Interviewer: The target is a glyoxalase-like domain-containing protein from Actinomycetota, possibly just one domain of it, and the binder is a 93-residue minibinder.

Target sequence: MGIQLQNVVIDAADAGKLAGFWAAATGWEAADWSSAEEAVVRNPDGGPHLYFMRVPEARAGKNRVHLDVGPAEGGSASREIERLTGLGARVLSEHESHTVLADPEGNEFCVTGERD

Starting design: GKSITINKKDKISVEYDKKENRLVIRAGSQELEITNLPGTKSLARRLLSVQKHGGKLSDVEMNEMVTGSAHSEKSDKLVITRSGDNLRIEVLQ

Co-folded model of the target and the binder:
Amino acid sequence: MGIQLQNVVIDAADAGKLAGFWAAATGWEAADWSSAEEAVVRNPDGGPHLYFMRVPEARAGKNRVHLDVGPAEGGSASREIERLTGLGARVLSEHESHTVLADPEGNEFCVTGERD
Amino acid sequence: GKSITINKKDKISVEYDKKENRLVIRAGSQELEITNLPGTKSLARRLLSVQKHGGKLSDVEMNEMVTGSAHSEKSDKLVITRSGDNLRIEVLQ
Repeated sequence: MGIQLQNVVIDAADAGKLAGFWAAATGWEAADWSSAEEAVVRNPDGGPHLYFMRVPEARAGKNRVHLDVGPAEGGSASREIERLTGLGARVLSEHESHTVLADPEGNEFCVTGERD
Repeated sequence: GKSITINKKDKISVEYDKKENRLVIRAGSQELEITNLPGTKSLARRLLSVQKHGGKLSDVEMNEMVTGSAHSEKSDKLVITRSGDNLRIEVLQ
């Protein structure tokens, strides 16, 4: 017996806007019922999906979970980082094998791969 | 209380009155009316999307509705559950 990871649930100040960033970042589709209160970005491989929920609390401190992403096959970490910052992400730190960014609501995530 | 059970094969029809926050859901001979409960607007948005895209619930849509009911809707009177290919929407007294 075990559990199955169905969703990664992300608390947000504006679920629809944050889902919009992650839909653009991944190329995945945001559900058209999405709103400022609740949104989902659907993983075309069947899961896990990114599920966003509005909460009244502001983000405080460093997140204890972060997403690791990388360029799709044939892509470039440097090009994707530039694209993501144009979408509203911010570079937090750069390392040899990965770069740490914040999404538009300040959630830390990593883009794997060497920059060129 | 009242309920509706929607199978994945059922084509639903949905009416939503924004002024009254009143949602009417029909599937086959079944009908459920929900008036101004916490979660009515959120459920209406999801069901209108289903109706727009062919009127039949997918696995993804069923799971999303259960997740929404469990986490973002706080009405003790509006309960959404799934059993296999059936989604049950219930208004408790």

How does the binder sit?

Designer: Every structure and outcome here is computed, so even the plausible ones are unmeasured. Two binder helices meet the target. On the first, Ser42 hydrogen-bonds to the target's Glu38, and Arg45 to the backbone of its Trp33 and Ser34. Arg46 reaches the target's Trp33, Glu38 and Tyr51, while Ser49, Lys52 and His53 gather around its Asp32. On the second helix, Val60 and Glu64 meet the target's Arg42, Glu64 also binds its Trp33, and Thr67 and His71 rest on its Tyr51 and Met53, respectively.

Interviewer: The first trial is R46I, in the first helix. What happens?

Designer: It is predicted to destabilize the complex. Arginine lies against the target's Trp33, forms a salt bridge with Glu38 and hydrogen-bonds to Tyr51. The variant has no reliable pose, so its contacts are unknown, but a shorter side chain that branches near the backbone may fit this space poorly.

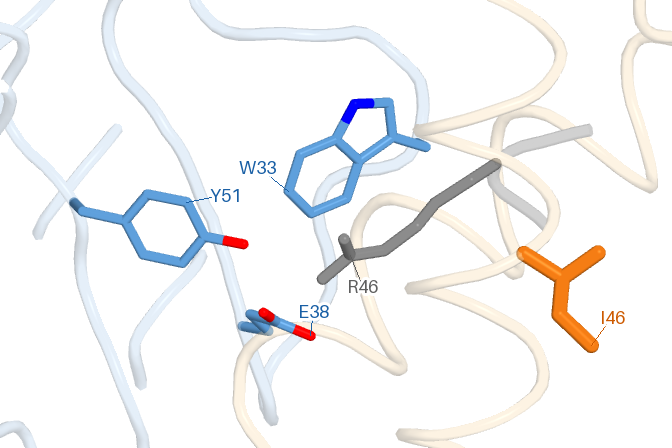
R46I beside target Trp33, Glu38 and Tyr51, with the old side chain in gray, the new one in orange and target residues in blue. Only one of the repeated predictions is pictured each time, with dashes for its possible hydrogen bonds; the text counts only contacts that most of the models share.

Interviewer: And R46A, at the same position?

Designer: This too is expected to be a weaker binder, again with an uncertain placement. A methyl group probably cannot cover the target's Trp33 as arginine's long chain does. The starting design remains the running best.

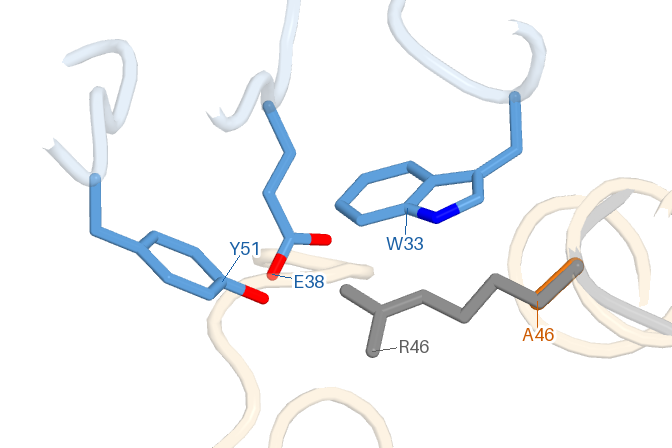
R46A with target Trp33, Glu38 and Tyr51.

Interviewer: What about E61R, in the second helix?

Designer: The edit is predicted to be damaging. Glu61 only grazes the target's Arg42, but reversing its charge could set two arginines against each other. That is an inference, since the variant cannot be placed with confidence.

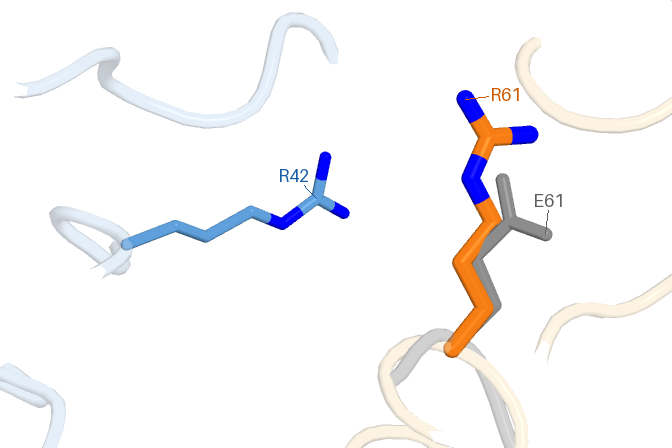
E61R near target Arg42.

Interviewer: Further along that helix, how does G68I fare?

Designer: It is predicted to stabilize the complex and becomes the running best. Glycine hardly reaches the target's Glu38 and Tyr51, and isoleucine makes no consistent contact in this model, so contacts don't explain the gain. Replacing a flexible glycine may firm up the helix.

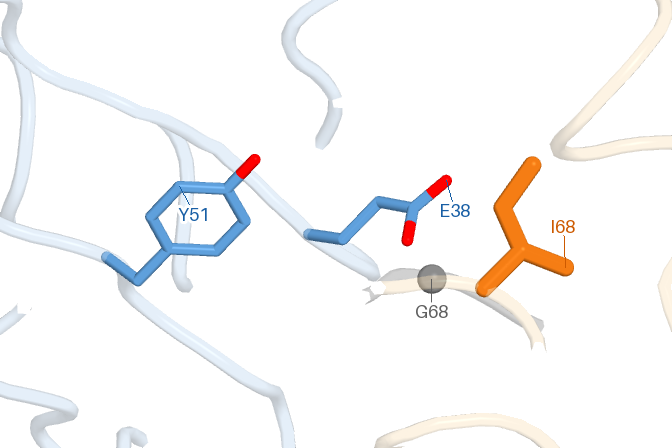
G68I with target Glu38 and Tyr51.

Interviewer: With Ile68 in place, what do R46H and S49R do together?

Designer: The pair is predicted to destabilize the complex severely, and no dependable pose emerges. Arg46 has its packing on the target's Trp33 and its bridge to Glu38 at stake. Ser49 hydrogen-bonds to the target's Asp32 and also touches Trp33. Histidine may lack the reach, or arginine may crowd a spot that suits serine, but the blame can't be divided.

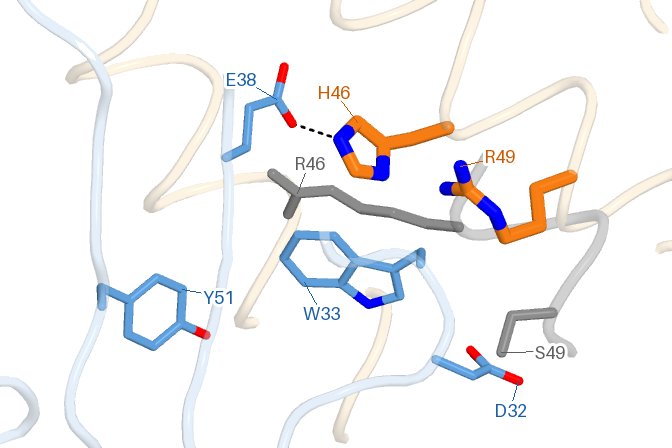
R46H and S49R among target Asp32, Trp33, Glu38 and Tyr51.

Interviewer: What does K52N do in the first helix?

Designer: A weaker binder is expected. Lysine forms a salt bridge with the target's Asp32, whereas the shorter, neutral asparagine makes no lasting contact. Losing that charge pair is the likely cost.

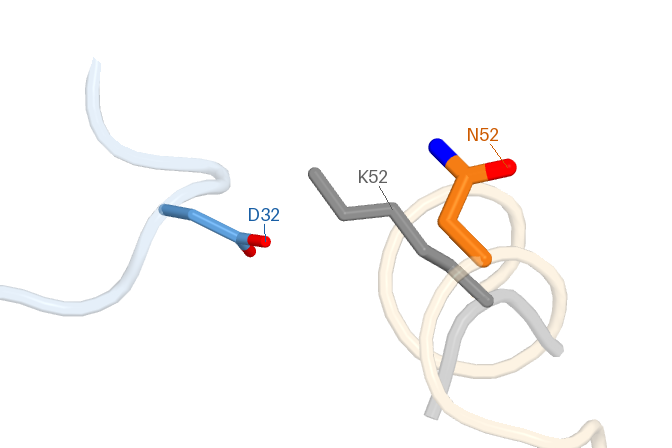
K52N near target Asp32.

Interviewer: How about E64Y, in the second helix?

Designer: That is predicted to be highly damaging. Glutamate hydrogen-bonds to the target's Trp33, packs against it and pairs with Arg42. Tyrosine removes the negative charge and adds a bulky ring. Either could matter, though the variant's pose is too uncertain to show which.

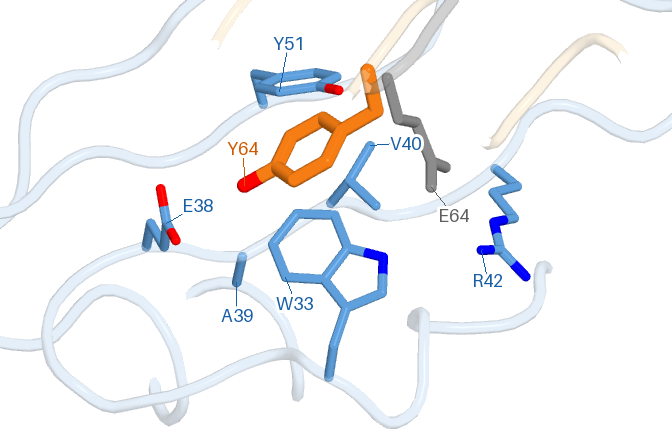
E64Y surrounded by target Trp33, Glu38, Ala39, Val40, Arg42 and Tyr51.

Interviewer: Next come E73R, in a loop, and V79R, in a strand.

Designer: Together they are predicted to be advantageous, and both enter the running best. Neither original residue holds on to the target. Arg73 now makes a salt bridge with the target's Glu57, while Arg79 stays out of contact. The bridge is a plausible contributor, as is added positive charge near an acidic target, but neither edit is tested alone.

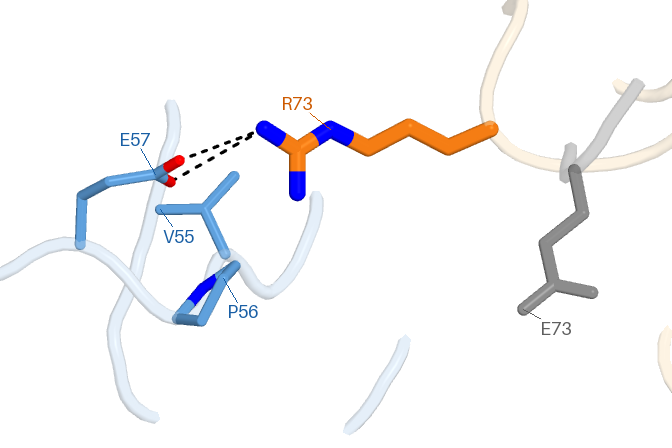
E73R beside target Val55, Pro56 and Glu57.

Interviewer: What about R45L in the first helix, with K74W in the loop?

Designer: This variant is expected to be a much weaker binder, with no trustworthy pose. Arg45 packs on the target's Trp33 and hydrogen-bonds to the backbone of Trp33 and Ser34, bonds a leucine side chain cannot make. Lys74 has no regular contact at this stage, which makes Arg45 the likelier source of the loss, although the new tryptophan could also interfere.

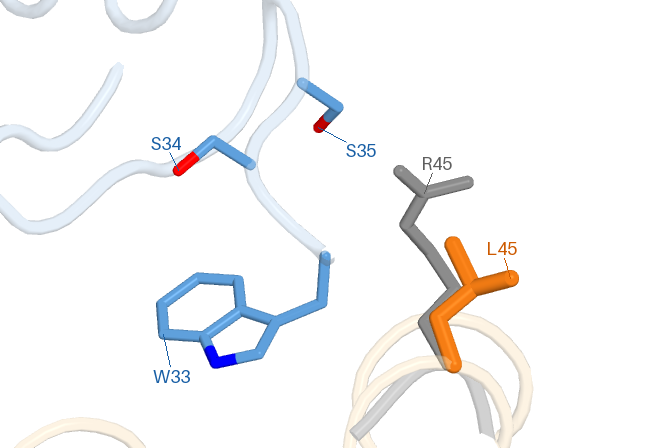
R45L with target Trp33, Ser34 and Ser35.

Interviewer: And V60T, in the second helix?

Designer: It is predicted to destabilize the complex, so Val60 stays. Valine and threonine have similar shapes and both lean on the target's Arg42. The contacts leave the decline unexplained.

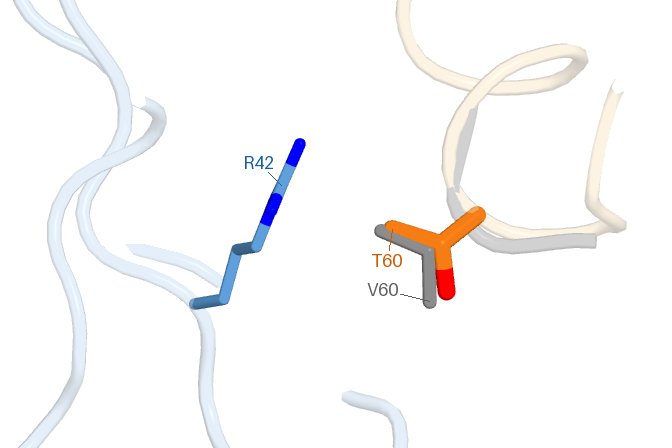
V60T next to target Arg42.

Interviewer: What follows from two loop edits, G39A and R73P?

Designer: They are predicted to be tolerated, with essentially no change, and are not kept. Position 39 is out of contact either way, and proline gives up the bridge to the target's Glu57. Elsewhere, the binder's Arg46 gains a hydrogen bond to the target's Tyr51, while Thr67 loses its packing there. These shifts may offset each other, and they suggest that the Glu57 bridge is dispensable.

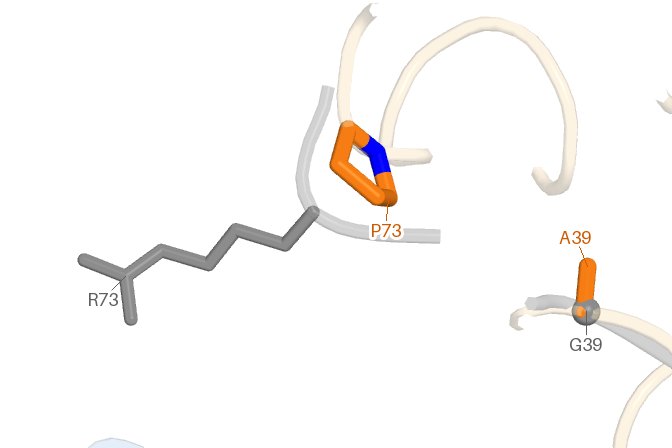
R73P and G39A, with no target residue near enough to be drawn.

Interviewer: How do H53K and A70R fare, one in each helix?

Designer: The combination is predicted to be damaging. Lys53 turns histidine's hydrogen bond with the target's Asp32 into a salt bridge, but also brings positive charge close to the target's Arg42. Arg70 just brushes the target's Gln6, where alanine has no steady contact, and the binder's Ser49 loses its packing on Trp33. Repulsion and lost packing may outweigh the new bridge, though the edits aren't separated.

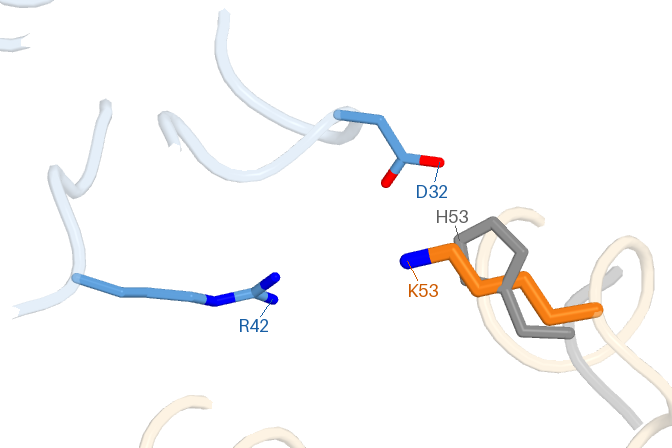
H53K with target Asp32 and Arg42.

Interviewer: What about R45E with E64Q?

Designer: A large destabilization of the complex is predicted, and the binder's position becomes uncertain. Glutamate at 45 cannot donate arginine's hydrogen bonds to the target's backbone, and it puts negative charge into an acidic neighborhood. Glutamine at 64 keeps glutamate's shape but cannot form its salt bridge with the target's Arg42. Either or both could be responsible.

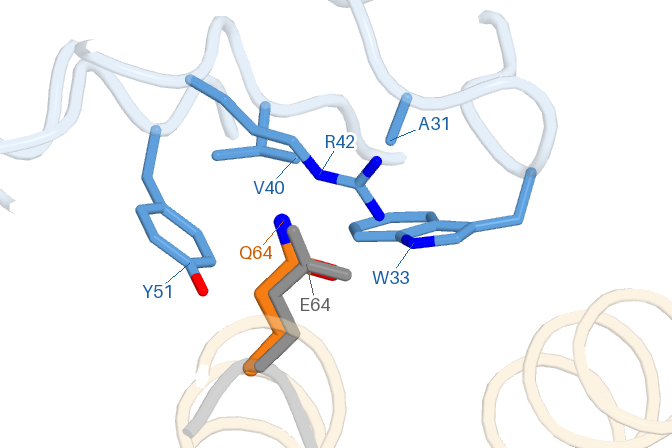
E64Q among target Ala31, Trp33, Val40, Arg42 and Tyr51.

Interviewer: Back at position 46, what does R46M do?

Designer: It is expected to give a stronger binder and joins the running best. Methionine keeps the packing on the target's Trp33 while giving up the bridge to Glu38. The binder's Arg45 now packs on the target's Ser35 and pairs with Glu38, and Ile68 also settles against Glu38. Arginine and methionine are both long, flexible chains, unlike isoleucine, alanine and histidine, so shape may count for more than charge here. Those other residues were tried in earlier designs, which limits the comparison.

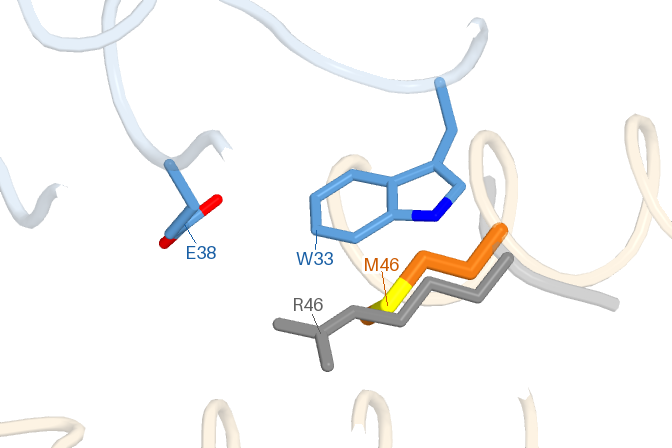
R46M beside target Trp33 and Glu38.

Interviewer: On that design, what about R45Q with E64Q?

Designer: The prediction is a far weaker binder, without a convincing pose. Arg45 now ties together the target's Trp33 backbone, Ser35 and Glu38. Glu64 hydrogen-bonds to its Trp33, packs on Trp33, Val40 and Tyr51, and pairs with Arg42. Glutamines can still hydrogen-bond but form neither salt bridge, which suggests that charge matters at one or both positions.

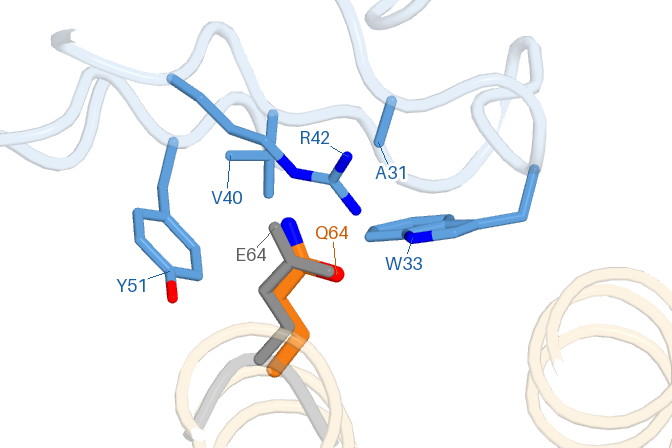
E64Q with target Ala31, Trp33, Val40, Arg42 and Tyr51.

Interviewer: And R26K, in one of the binder's strands?

Designer: It is predicted to be tolerated, leaving things about level, and Arg26 stays. The charge is preserved, and neither side chain engages the target.

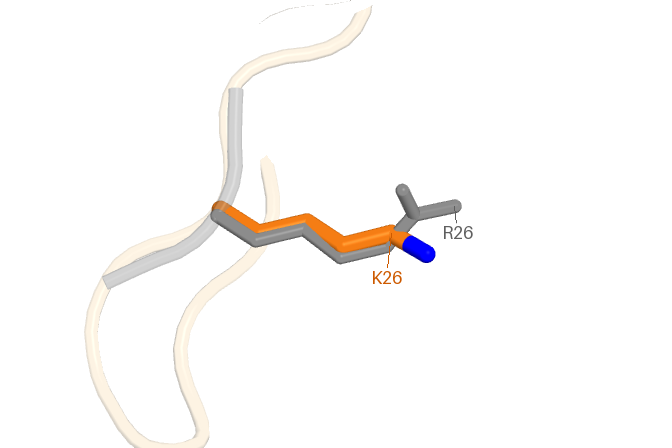
R26K, with no target residue close enough to appear.

Interviewer: What happens with K41E in the first helix, together with V60T?

Designer: The pair is predicted to stabilize the complex, and both are kept. Position 41 has no steady target contact with either residue, and Thr60 packs on the target's Arg42 just as valine does, so contacts don't account for the gain. V60T alone is predicted to be damaging in an earlier design. That hints at K41E, but R46M has arrived since, so the credit remains uncertain.

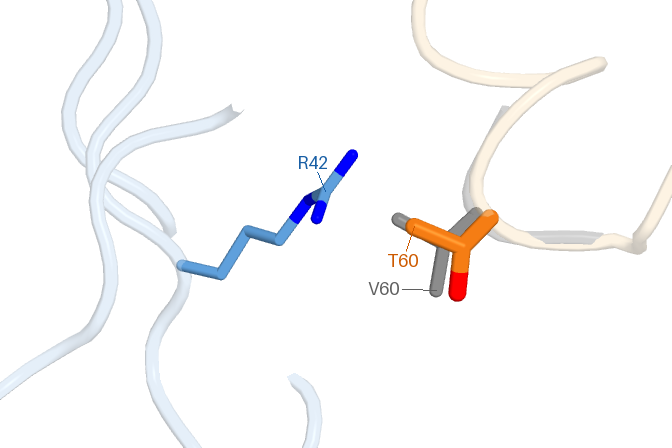
V60T against target Arg42.

Interviewer: Which design is best overall?

Designer: The one carrying K41E, R46M, V60T, G68I, E73R and V79R. It has a confidently modelled interface and is expected to be a much stronger binder than the start.

Final design: GKSITINKKDKISVEYDKKENRLVIRAGSQELEITNLPGTESLARMLLSVQKHGGKLSDTEMNEMVTISAHSRKSDKLRITRSGDNLRIEVLQ

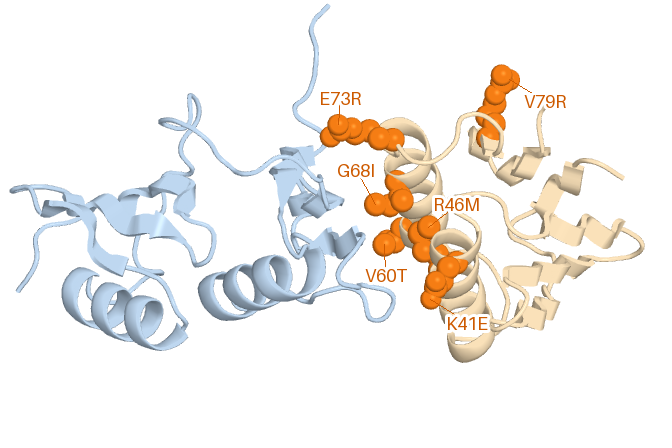
The whole final complex, with the target in pale blue, the binder in pale orange and side chains that differ from the start as orange spheres.

Interviewer: What does this target want from a binder?

Designer: The predictions favor a close fit around the target's Trp33, with matching charges on either side. On the binder, that means a long, flexible side chain such as Met46 against the ring, Arg45 reaching the target's backbone and Glu38, and Glu64 linking Trp33 to Arg42. Ile68, kept in place of glycine, ends up packed against the target's Trp33, Glu38, Tyr51 and Met53, with the binder's Thr67 and His71 extending that patch.

Polar side chains suit the edges. The binder's Ser42 bonds to the target's Glu38, and Ser49 and His53 to its Asp32. Lysine is favored over asparagine at 52, although its bridge is not seen in the final model. In the binder's loop, Arg73 pairs with the target's Glu57, apparently an optional contact, and Lys74 with its Glu37 and Glu38.

The predictions argue against short or branched side chains at 46, a bulky ring at 64 and new positive charge near the target's Arg42. Every variant that removes the charge of Arg45 or Glu64 is predicted to bind far more weakly, though only position 64 is changed on its own.